Designing a minibinder for a Micromonosporaceae NADPH-dependent FMN reductase-like domain-containing protein

Target sequence: MSRIVVVSGNPRPGSRTSVLAIAVGEALGEKTGGFPPTVIEVGELGAGLLTPGDEATAAAVTALREAEVLVVATPTYKGSYTGVLKVLLDQLPAQALAGKTAVPVVTAGVPPQAAAAEALLRQLLTELGADVADGLPVVESDLPETKAIADRYAEAYSNRTAS

Starting binder: DKKVQIIEYDKEGGPFNLIKAILRFKGKLSEKELREFAKKLKEKKKEILKKYPGIFIVNFFDLITGKTKIYIYGDKKEIKEAKKILKEILK

Here is the predicted structure of the unmutated complex.
């Protein structure tokens, strides 16, 4: 039984981006058995991200390596995914995401920014070896509709993977 | 014993123009316990959504803290009622 792992790159736990990512993970999990997602809030790792041997960071890396489906989420900072997300992902060995499906989820203030940051995140996940699913770039003004957005994404995802 | 857990509430304002409540469970649950809890929670979420279709609830396991968490977004009345219904899981 596979479990959805969600990683949110927002430096603040419980951010709107994190909630969107969790909702996507929950909706995808409902299509495959209804398990709640396991969530990595990168902001909860703090300085441990930069501390050799940090147990919490090692556990996060292990969870990423063991997952079959990853939801990888970030707000847009400076046109891109966040630095803290990159620091976590930098700890994966080459091709660590081979054989896994990665779902890129990006929030931004306007549509072109969301699309651009999603493209960068897609490139990073592809470099790590993932089978990168259709991305979910979301404008912040649409976030009150997070549940509907997540449900629509999961439905589309299920239809594409069923064929 | 064992399934009795304190639901902790945090009434900070939410990012969706709605009040956010956070429910946390005190300990880690085993895989079996998580599966059983998820079934009970799914039924209570259905009950809540019947009464308050605009309410938003997600639940997840937070890997870093080791806690099961539930986020509820709604207005004050909706959250108060949702909390009551969710507390029934502890009975």

All structures and binding effects described here were predicted by computation, and none was measured.

1. The binder received tryptophan in place of Phe16, a loop residue lying against target Arg16, Leu143 and Pro144, and arginine in place of Ala38, which grazed target Pro36. The pair was predicted to diminish binding sharply, leaving no reliable bound structure. Either larger side chain may have crowded its site.

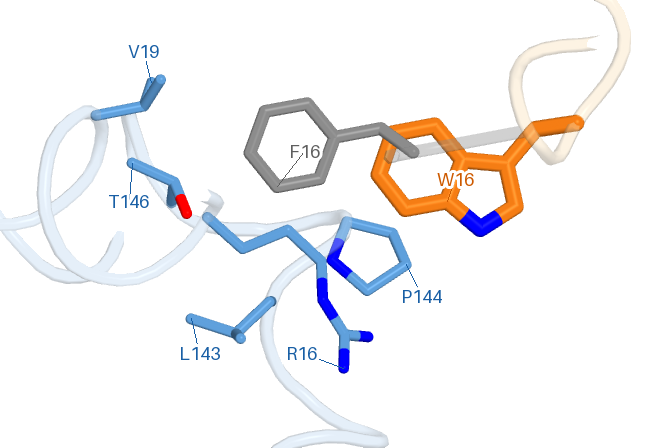
Tryptophan in place of Phe16, overlaid on the parent's pose near target Arg16, Leu143 and Pro144, with the old side chain gray, the new one orange and target residues blue. Each close-up shows one of several predicted models, with close polar atoms joined by dashes; the description keeps to bonds found in a majority of the models.

2. Leucine went in place of both Val58 and Asn59 on the binder's third strand. Val58 had touched target Ile22, Ala23 and Glu26, and Asn59 had made a backbone hydrogen bond to Glu26. This mutant was predicted to boost binding and became the parent. Those contacts survived, while Leu59 and binder Leu34 gained target Pro36. Binder Leu63 also reached target Ala60, though binder Tyr71 lost target Gly14. Broader nonpolar packing probably helped, but neither leucine was tested alone.

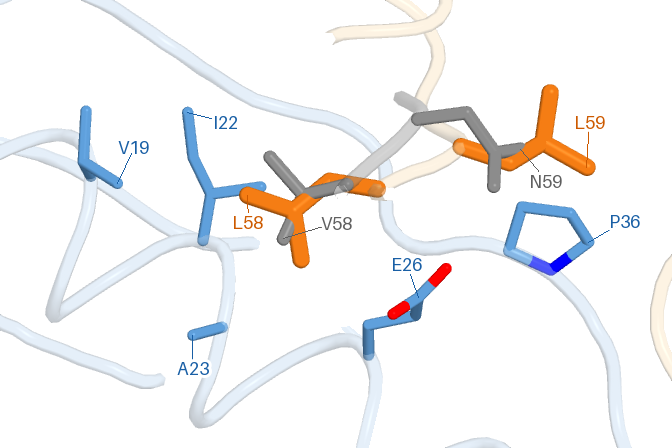
Leucines in place of Val58 and Asn59, with target Ile22, Ala23, Glu26 and Pro36.

3. This mutant carried isoleucine in place of Leu63, which touched target Thr38, Ile40 and Ala60, and arginine in place of Lys69, which brushed target Glu44. It was predicted to diminish binding. Arg69 formed a salt bridge with Glu44, and Ile63 kept the backbone bond to target Val39 but lost Ala60. Leucine, branching farther from the backbone, may have reached that helix better.

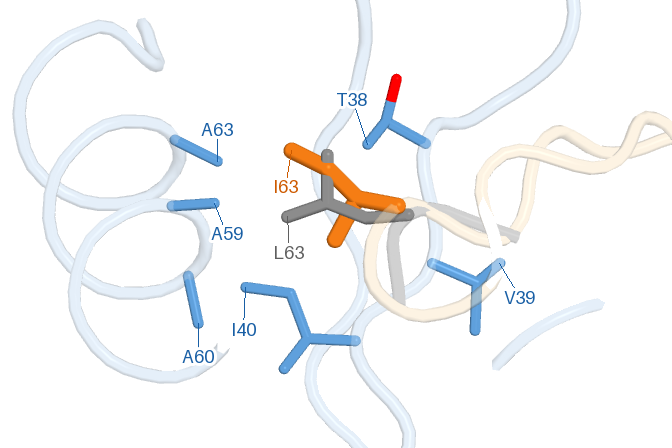
Isoleucine in place of Leu63, with target Thr38, Ile40 and Ala60.

4. Methionine went in place of Glu31, and phenylalanine in place of both Leu34 and Leu59. Together, the old residues had covered the target's Phe35–Pro36 loop. Binding was predicted to diminish greatly, and no dependable pose emerged. Two added rings beside the same proline may have been too much bulk.

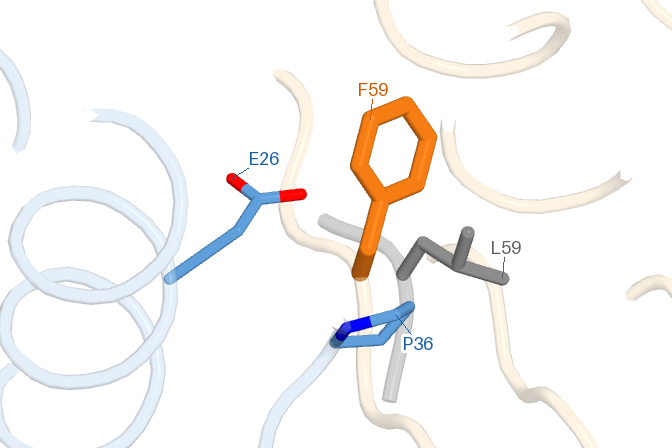
Phenylalanine in place of Leu59, overlaid on the parent's pose beside target Glu26 and Pro36.

5. The binder took arginine in place of Lys45, which formed salt bridges with target Glu26 and Glu30, and asparagine in place of Leu59, which rested on target Pro36. These replacements were predicted to diminish binding. Both positions kept their partners, but binder Leu34 lost Pro36 and binder Leu63 lost target Ala60. Both contacts had arrived with mutant 2, hinting that Leu59 helped seat the binder.

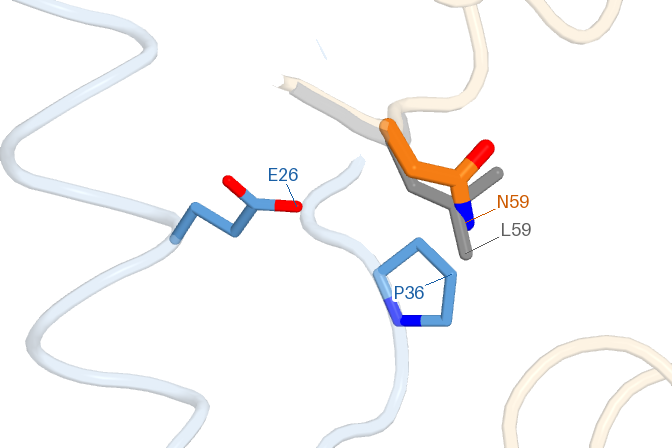
Asparagine in place of Leu59, with target Glu26 and Pro36.

6. Three neighbors changed, with tryptophan in place of Phe60, alanine in place of Phe61 and glutamine in place of Asp62. Phe60 had nestled against target Ile22, Pro37 and Val39. Phe61 had touched target Thr38 and paired its backbone with Pro37 and Val39, while Asp62 sat near the like-charged target Glu44. The mutant was predicted to diminish binding severely and had no trustworthy pose. Tryptophan may have overfilled the Phe60 site, although its effect was not isolated.

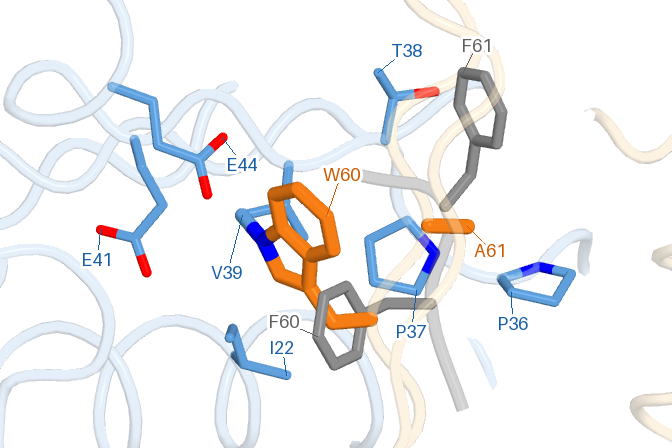
Tryptophan in place of Phe60 and alanine in place of Phe61, with target Ile22, Pro37, Thr38 and Val39.

7. Arginine went in place of Lys42, which had no lasting target contact, isoleucine in place of Leu59, beside target Glu26 and Pro36, and valine in place of Ile64, which touched target Glu44 and Leu45. Together they were predicted to diminish binding steeply. The binder shifted, and Arg42 formed a salt bridge with Glu26. Ile59 merely skimmed target Thr38, Val64 lost its partners, and binder Phe16 left target Leu143. One new ion pair apparently could not offset the lost packing and backbone bond to Glu26.

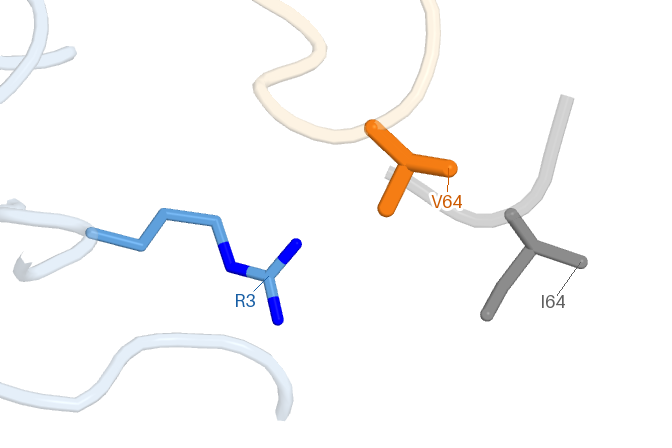
Valine in place of Ile64, with the parent overlaid on the mutant's pose near target Arg3.

8. The replacements were isoleucine in place of Leu34 and tyrosine in place of both Leu59 and Phe61, residues that lay along target Phe35 to Thr38. Binding was predicted to stay about the same, and the parent was retained. All three positions kept their contacts, though binder Ala38 lost target Pro36. A ring could therefore fit at position 59, so its size alone was unlikely to explain mutant 4.

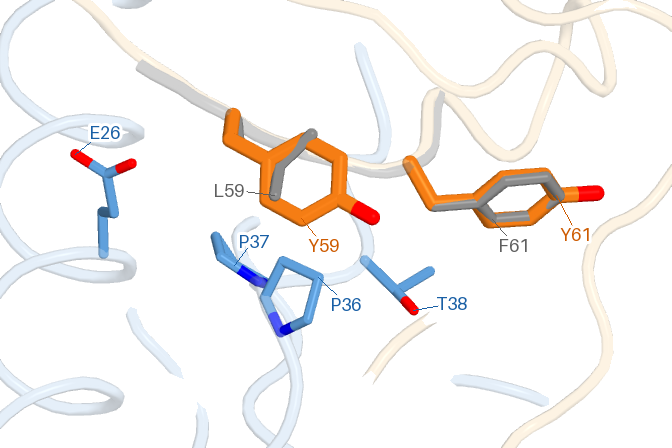
Tyrosines in place of Leu59 and Phe61, with target Glu26, Pro36, Pro37 and Thr38.

9. Tyrosine went in place of Phe16, which in this parent touched target Arg16, Val19, Leu143, Pro144 and Thr146. Arginine went in place of Phe60, the partner of target Ile22, Pro37 and Val39. This combination was predicted to diminish binding drastically, with no credible complex. Burying a charge among those nonpolar residues was a plausible cause.

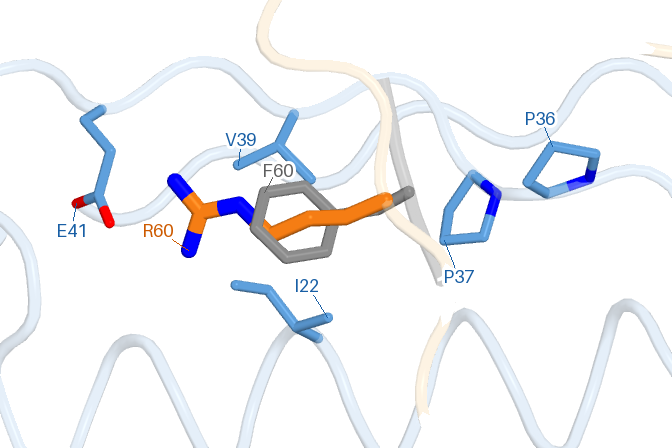
Arginine in place of Phe60, with target Ile22, Pro37 and Val39.

10. Tyrosine in place of Phe16 recurred, now with isoleucine in place of Arg35, which touched target Phe35, and tyrosine in place of Asp62, near target Glu44. Binding was predicted to diminish substantially. Tyr16 hydrogen-bonded to target Thr146 but lost Arg16 and Val19. Ile35 added target Met1, and Tyr62 touched target Val39 and Glu41 and hydrogen-bonded to Glu44. The new contacts did not account for the decline, though poorer packing at position 16 may have contributed.

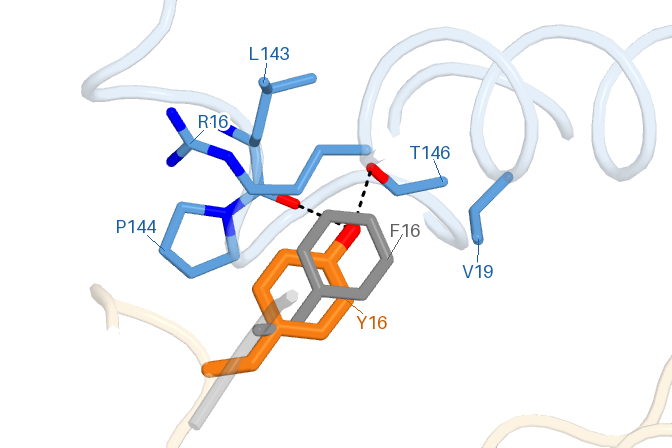
Tyrosine in place of Phe16, with target Arg16, Val19, Leu143, Pro144 and Thr146.

11. This mutant had serine in place of Phe61, which lay on target Thr38, asparagine in place of Asp62, near target Glu44, and phenylalanine in place of Tyr73, which touched target Val19. It was predicted to boost binding and became the parent. Ser61 gave up Thr38 but kept the backbone pairing and hydrogen-bonded to target Arg3. Asn62 hydrogen-bonded to Glu44, Phe73 stayed on Val19, and binder Leu63 gained target Ala63. Trading charge repulsion for a hydrogen bond probably helped, though removing that charge had not been enough in mutants 6 and 10.

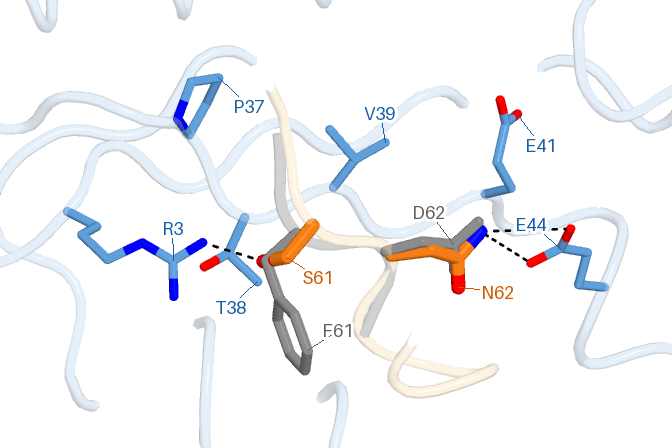
Serine in place of Phe61 and asparagine in place of Asp62, with target Arg3, Pro37, Val39 and Glu44.

12. Tryptophan went in place of Leu49, which grazed target Lys147, tyrosine in place of Phe60, against target Ile22, Pro37 and Val39, and valine in place of Ile64, against target Glu44 and Leu45. The three were predicted to diminish binding heavily. Each kept its partners, although binder Leu63 lost target Ala63. The contacts explained little, but a hydroxyl may have been costly in the nonpolar site around position 60.

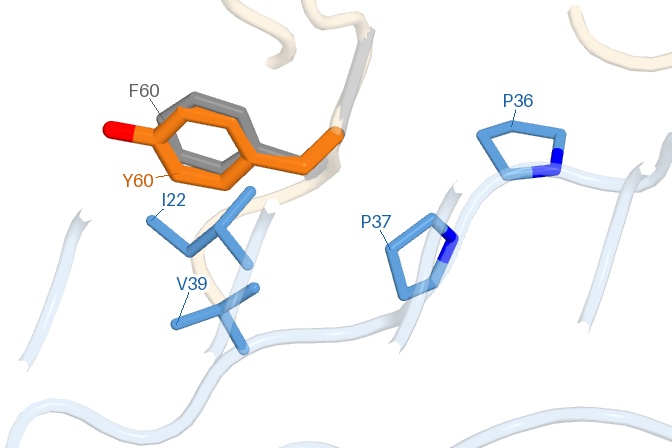
Tyrosine in place of Phe60, with target Ile22, Pro37 and Val39.

13. The binder carried glycine in place of Ala21, which had no regular target contact, and arginine in place of Lys45, the partner of target Glu26 and Glu30. Binding was predicted to diminish. Both salt bridges persisted and Gly21 gained no partner, so the contacts offered no explanation. Glycine may have loosened the binder's second strand, but Arg45 had also accompanied a decline in mutant 5.

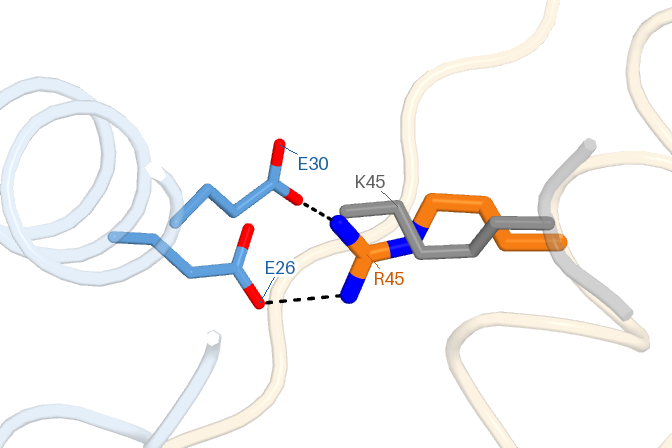
Arginine in place of Lys45, with target Glu26 and Glu30.

14. Leucine went in place of Phe60 and serine in place of Ile64, the residues resting on the target's Ile22 and Leu45 patches, respectively. The mutant was predicted to diminish binding greatly, and its placement was uncertain. Shrinking both side chains probably removed too much nonpolar packing.

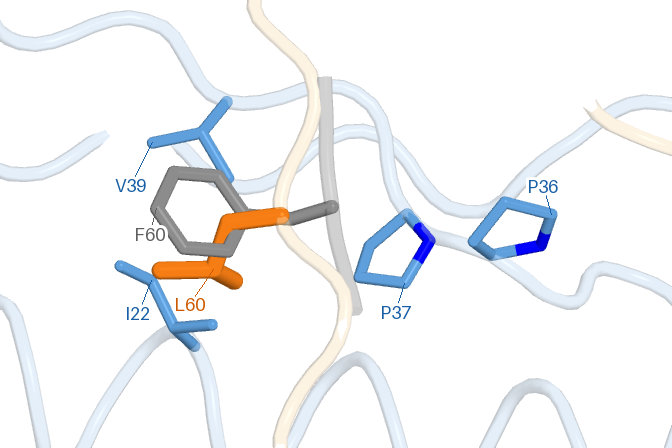
Leucine in place of Phe60, overlaid on the parent's pose near target Ile22, Pro37 and Val39.

15. Valine went in place of both Ile57, which brushed target Glu26, and Leu59, which bonded to Glu26 through its backbone and covered target Phe35 and Pro36. The pair was predicted to diminish binding sharply. The bond survived, but Val59 lost Phe35 and binder Phe56 lost target Ala23. Together with mutant 7, this suggested that branching next to the backbone suited position 59 poorly.

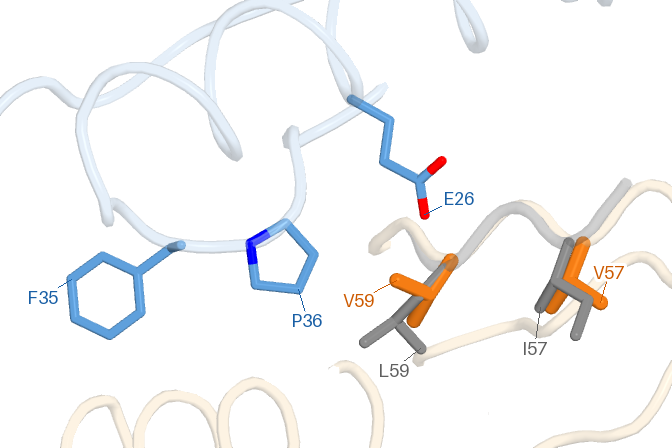
Valines in place of Ile57 and Leu59, with target Glu26, Phe35 and Pro36.

16. Glutamate went in place of Ile19 and glycine in place of Ala21, two second-strand residues without persistent target contacts. They were predicted to diminish binding. Neither gained a partner, and binder Ser61 lost its hydrogen bond to target Arg3. The effect was probably indirect, perhaps through a less stable binder sheet.

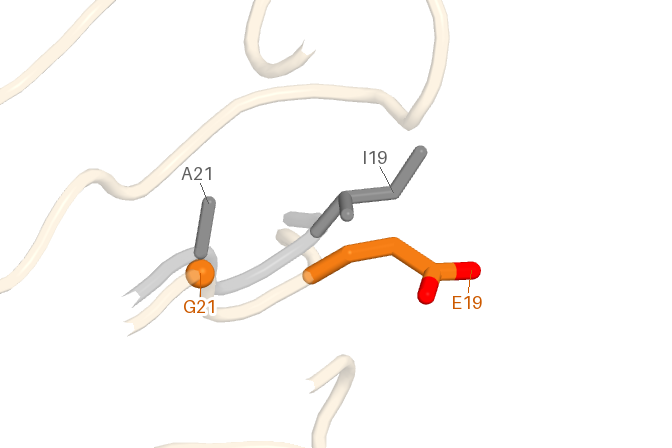
Glutamate in place of Ile19 and glycine in place of Ala21, with no target residue near enough to show.

Mutant 11 was the best design overall, carrying Leu58, Leu59, Ser61, Asn62 and Phe73. Its modelled interface was confident, and it was predicted to boost binding greatly over the starting binder.

Final binder: DKKVQIIEYDKEGGPFNLIKAILRFKGKLSEKELREFAKKLKEKKKEILKKYPGIFILLFSNLITGKTKIYIFGDKKEIKEAKKILKEILK

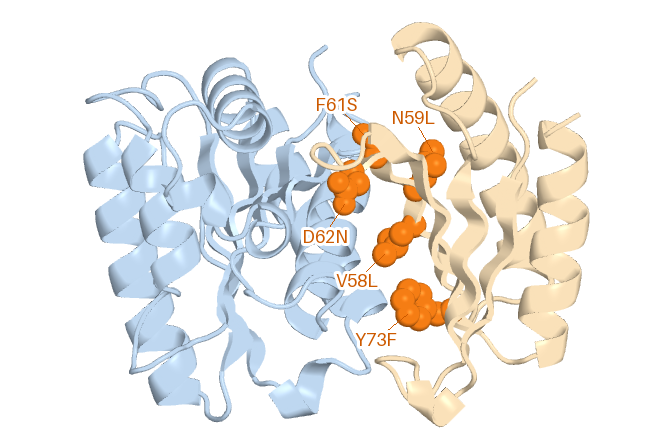
The final complex, with the target pale blue, the binder pale orange and side chains that differ from the start as orange spheres.

The predictions favored a binder strand that paired its backbone with target Pro37 and Val39 through positions 61 and 63, flanked by nonpolar side chains. These included binder Phe56 against target Ala23, Thr146 and Lys147, Leu58 and Phe60 against Ile22, Leu59 over Phe35 and Pro36, Leu63 against Ile40 and Ala60, and Ile64 against Leu45. Outside that stretch, binder Phe16 covered target Val19, Leu143 and Pro144. The favored polar partners were binder Lys45 for target Glu26 and Glu30, and the small, neutral Ser61 and Asn62 for target Arg3 and Glu44.

The predictions argued against replacing binder Phe16 or Phe60, shortening Ile64, and using valine or isoleucine at 59, arginine at 45 or glycine at 21. An acid facing target Glu44 also seemed best avoided. Because every mutant combined replacements, these single-position preferences remained inferences.